The target is a probable cobalamin synthesis protein from Mycobacteriaceae.

Target sequence: MLAGLPPLAADGEVAIVEFSARRPFHPQRLHAAVDLLLDGVVRTRGRLWLANRPDQVMWLESAGGGLRVASAGKWLAAMAASEVAYVDLERRLFADLMWVYPFGDRHTAMTVLVCGADPTDIVNALNAALLSDDEMASPQRWQSYVDPFGDWHDDPCHEMPDAAGEFSAHRNSGESR

Starting binder sequence: SKEVLLAILNGEGDEIMARLEKELRAAGTSRMQIELIKEAHEENKAYVASLTDEEFERFKDKHIDHFEKHVLGRNQ

Structure prediction before any mutation:
């Protein structure tokens, strides 16, 4: 199963979609998918693996019609051993348990709060943005993909100081990051 | 060898994963985290199965200690 988890049951007019994947997103297709998803979606947040940024944990967060994608640090698979020593223990343990060869802890895990959109359409659009089998077979081409998010990233000094704290500790929305 | 590793993954490894899943659920680990961990076990079996003999030798030279420690839960 490549797709994320089935949607949680809606209670009233709101549904929560939990999406996870072990393939990177194609940046252009993800950008297009997110544009389509803005209607009927209240909130999106999570960590992403983008094919053209293989070392970076990318954080996606949307609220109120805006979308932000920014670097939130490195995947453990991209770290030197000296860097791993400073990573919080809980993050290291989770990465070890979910480690997949050859890409390590690289993955997507995101939550989409839906009001009005069909959760199945959300899952299908996200799955369609993942790399195909042919694209997965040509990783040497991934860093050459055109990245529409690049124009919308803040400069590096806007990045979060400790990506592990944001991923594991905070229950709040991204406005406090 | 590749065949021996696959046999271990499908036997002892499956038993370890089933026990781990039970423990993770009891500890309140999120549904999404548990599924990522379960999928990793199956994908690692598929990855090893997909390797040619030459690729497996390279995998073994580079990764086998890490693999045994982190996927099989063994440490020497």
């Amino acid at each position: 199963m490549l797709a994320g988890l089935p949607p949680l049951a809606a209670d009233g007019e709101v549904a929560i979609v939990e999406f996870s994947a072990r393939r990177p997103f194609h940046p252009q297709r993800l950008h297009a998918a997110v544009d389509l998803l803005l209607d009927g979606v209240v909130r999106t947040r999570g960590r992403l693996w983008l094919a053209n940024r293989p070392d970076q944990v990318m954080w996606l967060e949307s609220a109120g019609g805006g979308l932000r994608v920014a670097s939130a640090g490195k995947w453990l698979a991209a770290m030197a051993a000296s860097e791993v020593a400073y990573v919080d223990l809980e993050r290291r343990l989770f990465a070890d348990l979910m480690w997949v060869y050859p890409f390590g802890d690289r993955h997507t895990a995101m939550t989409v709060l839906v009001c009005g959109a069909d959760p199945t359409d959300i899952v299908n659009a996200l799955n369609a943005a993942l790399l195909s089998d042919d694209e997965m077979a040509s990783p040497q081409r991934w860093q050459s993909y055109v990245d529409p998010f690049g124009d919308w990233h803040d400069d590096p000094c806007h990045e979060m100081p400790d990506a592990a704290g944001e991923f594991s500790a905070h229950r709040n929305s991204g406005e406090s990051r | 060898s590749k065949e021996v590793l696959l046999a271990i993954l499908n036997g002892e490894g499956d038993e370890i994963m089933a026990r781990l899943e039970k423990e993770l659920r009891a500890a309140g680990t999120s549904r999404m985290q548990i599924e990522l961990i379960k999928e990793a076990h199956e994908e690692n079996k598929a990855y090893v199965a997909s390797l040619t003999d030459e690729e497996f030798e390279r995998f073994k030279d580079k990764h086998i200690d890490h693999f045994e420690k982190h996927v099989l839960g063994r440490n020497q």

Every structure and effect described here was computed, not measured, with effects judged by how a structure prediction rated the interface.

## Variant 1: leucine at 32

The binder substitution p.Met32Leu was predicted to be tolerated, with no clear change, so the starting design remained the reference, the best design so far. Met32, on helix 2, lay against target Leu5, Glu18, Ser20 and Ala109. The shorter leucine kept only Glu18 and Ala109, suggesting that methionine's extra reach mattered little.

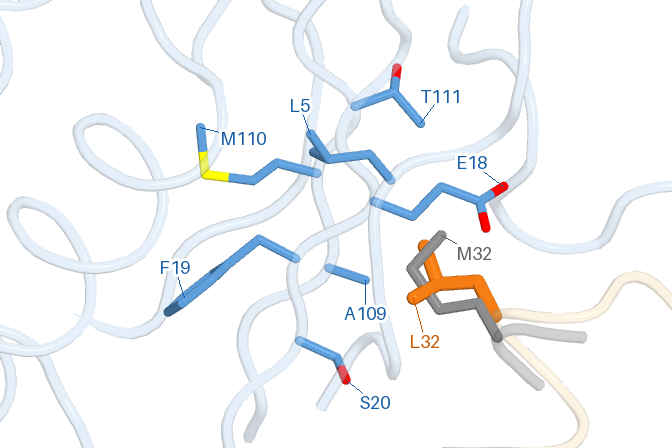
The p.Met32Leu site near target Leu5, Glu18, Ser20 and Ala109, with the old side chain gray, the new one orange and target residues blue. Only one of the repeated predictions is pictured each time, with dashes for its possible hydrogen bonds; only those that persist from model to model count as bonds in the text.

## Variant 2: leucine at 40

With p.Ala40Leu, predicted binding was far weaker. Ala40, on helix 2, had rested against target Met98, whereas the variant could not be placed reliably on the target. The helix probably approaches too closely here to accommodate a bulky side chain.

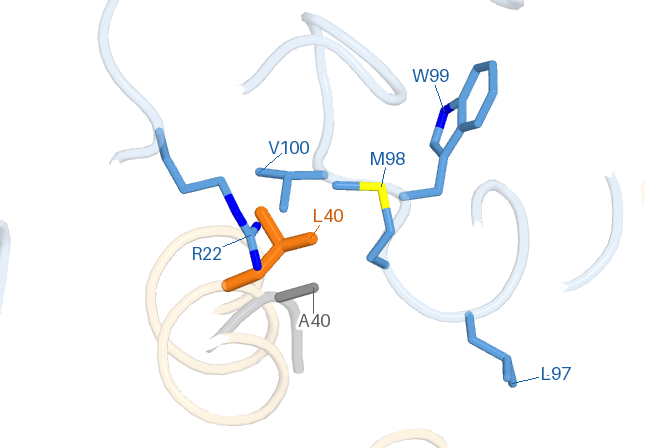
The p.Ala40Leu variant laid onto the reference pose, near target Leu97, Met98 and Trp99.

## Variant 3: methionine at 43

The substitution p.Glu43Met came out ahead in the prediction and was carried forward in the new reference. Both side chains reached from helix 2 to target Arg22 and Val100. Elsewhere, binder Glu39 gained contact with target Arg22, while binder Met32 lost target Ser20. Glu43 had formed no salt bridge, so methionine may have covered the valine and the arginine's aliphatic stem without the cost of partly burying a charge.

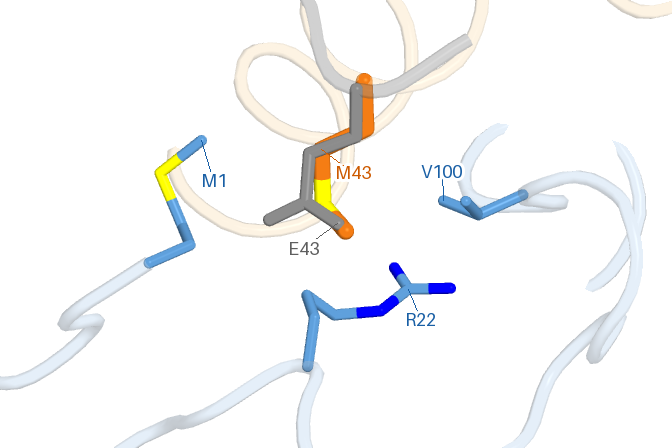
The p.Glu43Met site beside target Arg22 and Val100.

## Variant 4: glutamine at 44

For p.Asn44Gln, the result was a large predicted loss. Asn44, on helix 2, had hydrogen-bonded to the backbone of target Trp99 and Tyr101. Glutamine found no stable partner, the binder shifted, and its Arg31 lost target Leu5, Pro6 and Leu8. One extra methylene probably put the amide out of register with the target backbone.

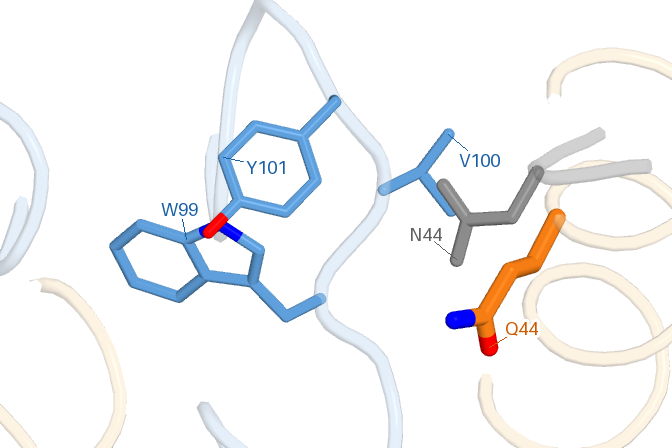
The p.Asn44Gln site with target Trp99, Val100 and Tyr101.

## Variant 5: glutamate at 31

The charge reversal p.Arg31Glu came out about level in the prediction and was not kept. Arg31, early in helix 2, had touched target Leu5 and Leu8 and hydrogen-bonded to the Pro6 backbone. Glutamate held none of these, the pose shifted, and binder Glu35 lost target Leu5. This edge of the interface apparently contributed little.

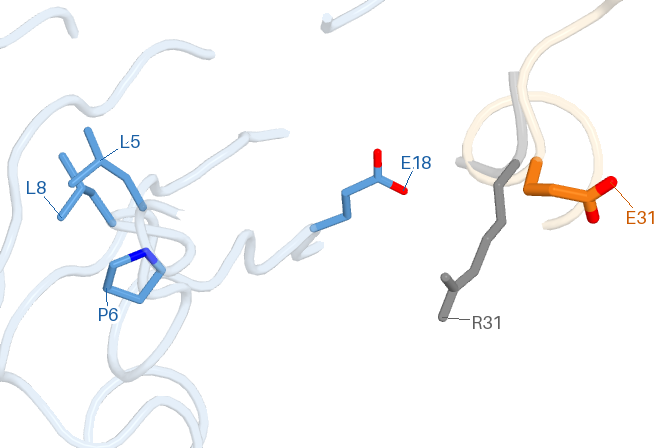
The p.Arg31Glu site with target Leu5, Pro6, Leu8 and Glu18.

## Variant 6: positions 33, 40, 44 and 71

The combination p.Gln33Arg/p.Ala40Tyr/p.Asn44Val/p.Val71Tyr was computed to be strongly unfavorable. No dependable binding mode emerged. Valine's side chain cannot make Asn44's hydrogen bonds, and tyrosine at 40 probably crowded target Met98. Either could explain the result, though neither can be separated from the changes at 33, by target Phe94, and 71, which had grazed target Trp99 and Tyr101.

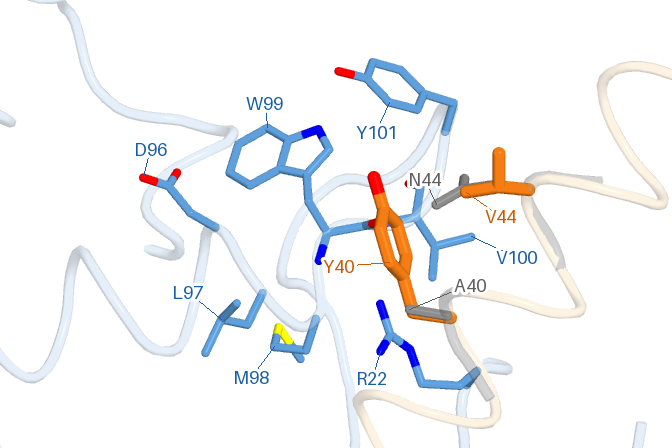
The p.Ala40Tyr/p.Asn44Val substitutions laid onto the reference pose, near target Met98, Trp99 and Tyr101.

## Variant 7: positions 33, 36, 39 and 44

Predicted binding was much weaker for p.Gln33Arg/p.Leu36Ser/p.Glu39Leu/p.Asn44His. The binder's placement became uncertain. Leu36 had nestled against target Ser20, Phe94 and His107, a space that small, polar serine would fill poorly. Histidine at 44 may also have disrupted the bonds to the target backbone.

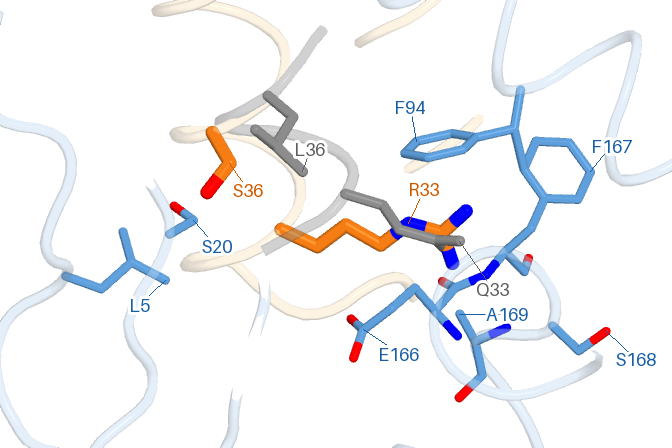
The p.Gln33Arg/p.Leu36Ser substitutions laid onto the reference pose, near target Ser20 and Phe94.

## Variant 8: lysine at 36

On its own, p.Leu36Lys was predicted to be severely damaging. The leucine's contacts gave way to a complex with no well-defined arrangement. A likely reason is that lysine would bring a charge into the space by target Phe94 and His107, where leucine had supplied nonpolar packing.

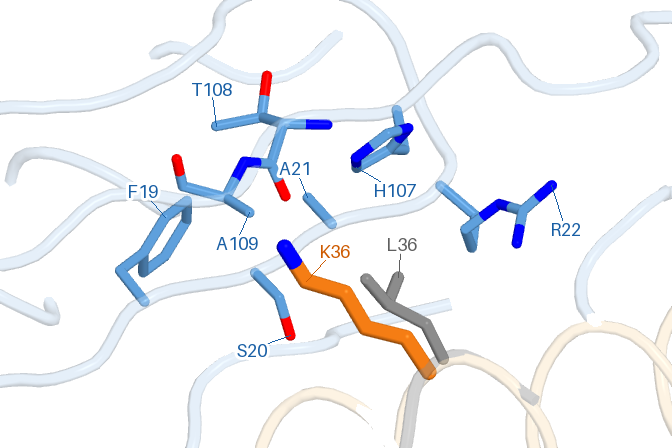
The p.Leu36Lys variant laid onto the reference pose, near target Ser20, Arg22 and His107.

## Variant 9: positions 31, 37, 47 and 66

The set p.Arg31Lys/p.Ile37Phe/p.Tyr47Phe/p.His66Val fell far behind in the prediction. Its docking was unresolved. Binder Ile37 had fitted against target Phe94, Leu97 and Met98, where a phenyl ring may be too large. Valine at 66, on helix 3, also removed the side chain that hydrogen-bonded to target Tyr101, so the cause stayed ambiguous.

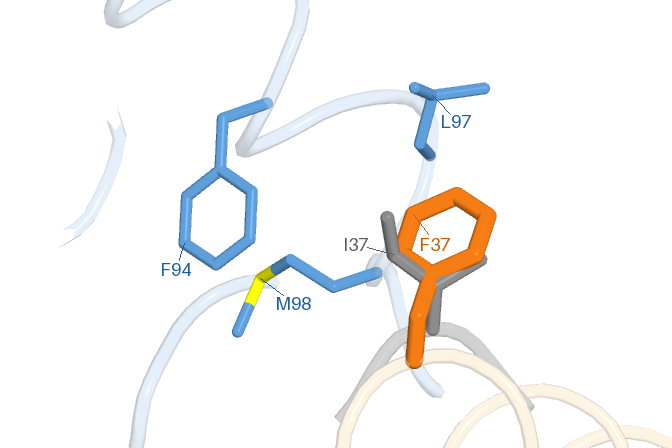
The p.Ile37Phe substitution laid onto the reference pose, near target Phe94, Leu97 and Met98.

## Variant 10: positions 32, 39, 44 and 67

A large predicted loss followed p.Met32Phe/p.Glu39Lys/p.Asn44Asp/p.Phe67Leu. No trustworthy pose was available to explain it. Plausibly, aspartate at 44 failed because it lacks asparagine's hydrogen-bond donor, lysine at 39 repelled target Arg22, or leucine at 67 covered target Tyr101 less well.

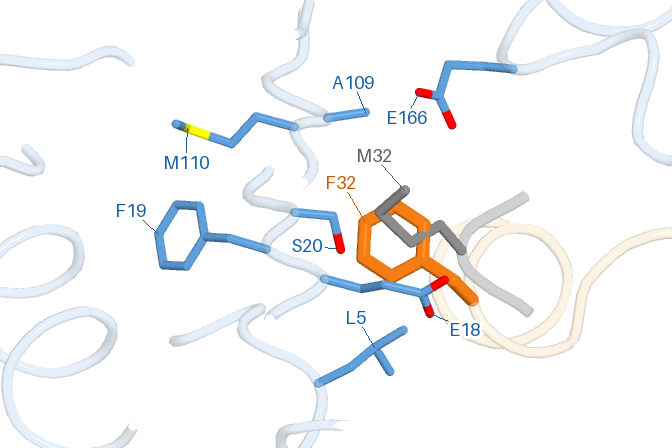
The p.Met32Phe substitution laid onto the reference pose, near target Leu5, Glu18 and Ala109.

## Variant 11: positions 29, 43, 44 and 66

Together, p.Thr29Tyr/p.Met43Gln/p.Asn44Glu/p.His66Val were computed to be highly unfavorable. The binder found no convincing position. Its loop residue Thr29 had lacked a stable contact, but the other three had engaged the target stretch from Trp99 to Tyr101. Replacing Asn44 with a longer, charged residue is a likely contributor, given variant 4.

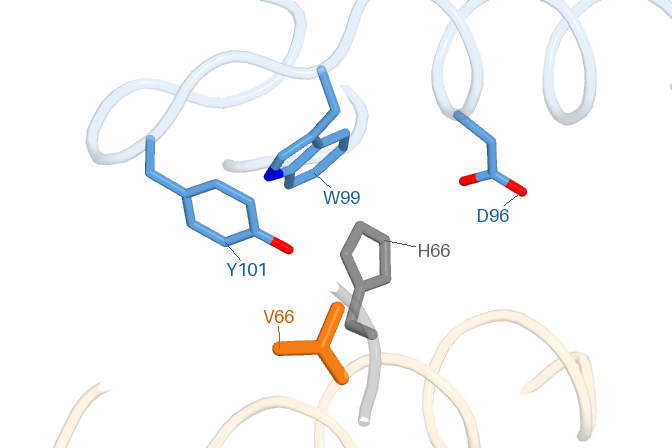
The p.His66Val substitution laid onto the reference pose, near target Asp96, Trp99 and Tyr101.

## Variant 12: positions 20, 31, 35 and 67

With p.Leu20Phe/p.Arg31Glu/p.Glu35Asp/p.Phe67Ile, predicted binding was weaker. Binder Phe20, on helix 1, met target Leu97 more fully, and binder Glu39 gained a salt bridge to target Arg22. However, positions 31 and 35 disengaged, and Ile67 still touched target Tyr101 but lost the backbone hydrogen bond to it. Since p.Arg31Glu alone had been neutral, the cost probably came from the other substitutions or the combination.

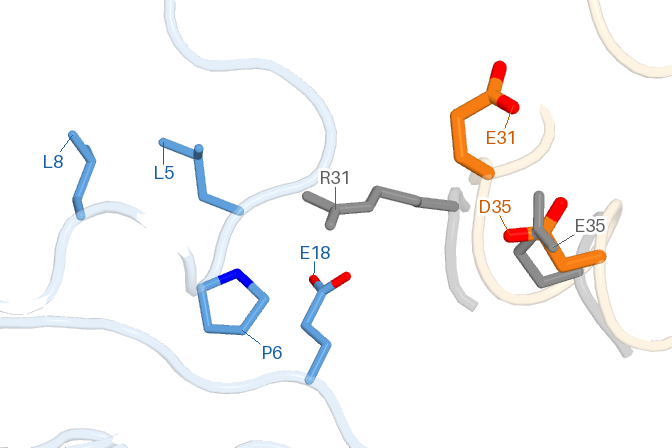
The p.Arg31Glu/p.Glu35Asp sites with target Leu5, Pro6, Leu8 and Glu18.

## Variant 13: positions 28, 30, 39 and 40

The variant p.Gly28Glu/p.Ser30Asp/p.Glu39Ile/p.Ala40Gln was predicted to be very damaging. Its orientation on the target was uncertain. Loop positions 28 and 30 had offered little contact, while Glu39 had leaned on target Arg22. Glutamine crowding target Met98 would fit the other enlargements of Ala40, although it was not tested alone.

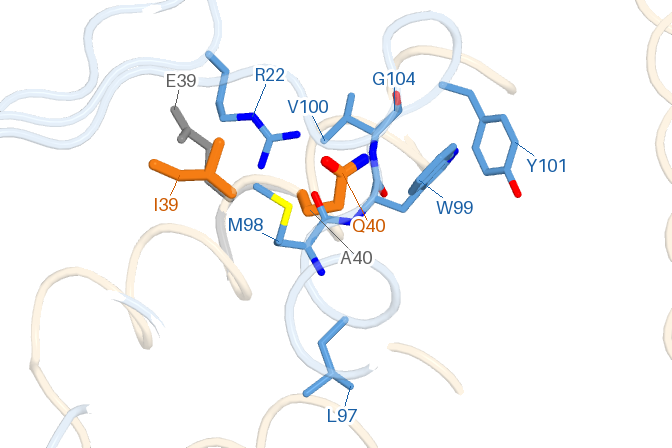
The p.Glu39Ile/p.Ala40Gln substitutions laid onto the reference pose, near target Arg22 and Met98.

## Variant 14: positions 31, 32, 39 and 47

In the prediction, p.Arg31Val/p.Met32Leu/p.Glu39Met/p.Tyr47Asn came out far behind. The binder adopted a different pose in which none of the new residues held a contact. Positions 31 and 32 had each tolerated a substitution, so suspicion falls more on the loss of Tyr47 against target Tyr101 and Pro102, or of Glu39 against target Arg22.

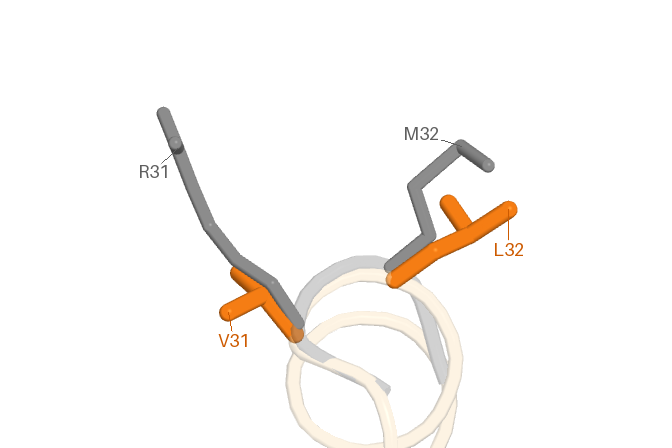
The p.Arg31Val/p.Met32Leu sites with the old binder laid onto the new pose and no target residue close enough to draw.

## Variant 15: positions 32, 48, 62 and 63

The set p.Met32Leu/p.Val48Ile/p.Lys62Glu/p.His63Tyr gave a predicted gain and became the reference. Leu32 kept target Leu5, Glu18 and Ala109 but not Met110. Positions 48 and 62 had no lasting contacts before or after, and Tyr63 only brushed target Tyr101, where histidine had packed.

The pose shifted, bringing binder Leu20, Leu24 and Arg31 against target Leu97, Phe94 and Glu18, respectively. In exchange, binder Ile37 lost target Met98, Tyr47 lost target Pro102, and His66 lost its hydrogen bond to target Tyr101. Recruiting helix 1 to the hydrophobic patch may have helped, but the substituted residues' own contacts do not explain the gain.

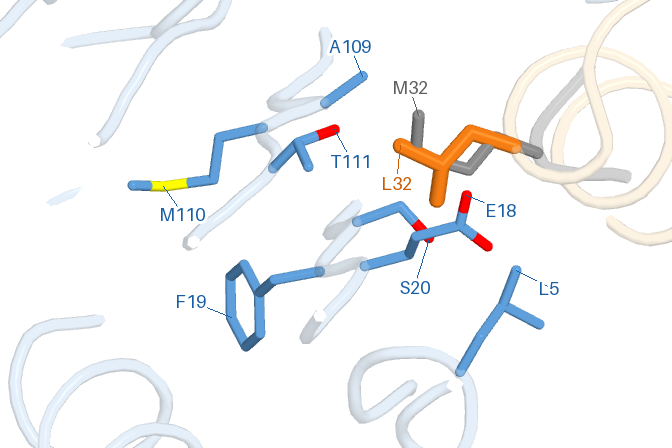
The p.Met32Leu site with target Leu5, Glu18, Ala109 and Met110.

## The resulting design

Variant 15 was the best overall, carrying p.Met32Leu/p.Glu43Met/p.Val48Ile/p.Lys62Glu/p.His63Tyr. Its predicted binding was far stronger than the starting design's, and its interface was modelled with confidence.

Final binder sequence: SKEVLLAILNGEGDEIMARLEKELRAAGTSRLQIELIKEAHEMNKAYIASLTDEEFERFKDEYIDHFEKHVLGRNQ

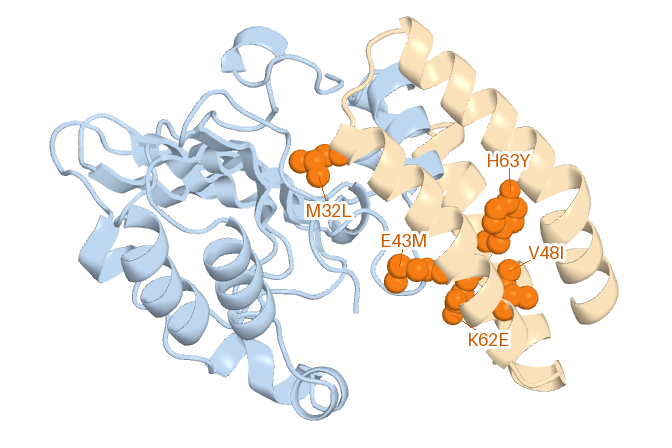
The final complex, with the target pale blue, the binder pale orange and side chains that differ from the start as orange spheres.

## What this target wants from a binder

The predictions favor an interface built around three residues of binder helix 2: a nonpolar leucine at 36 against target Ser20 and His107, a small alanine at 40 against target Met98, and an asparagine at 44 bonding to the backbone of target Trp99 and Tyr101. They argue against polar or charged residues at 36, bulk at 40, and even conservative replacement of Asn44.

Beside this core, they favor methionine over glutamate at 43, against target Arg22 and Val100. Less direct evidence supports aliphatic residues at 20, 24 and 37 over target Phe94 and Leu97, aromatics at 47 and 59 around target Tyr101, and glutamate at 39 paired with target Arg22. Binder positions 31 and 32 appeared more forgiving, although neither single substitution there improved predicted binding.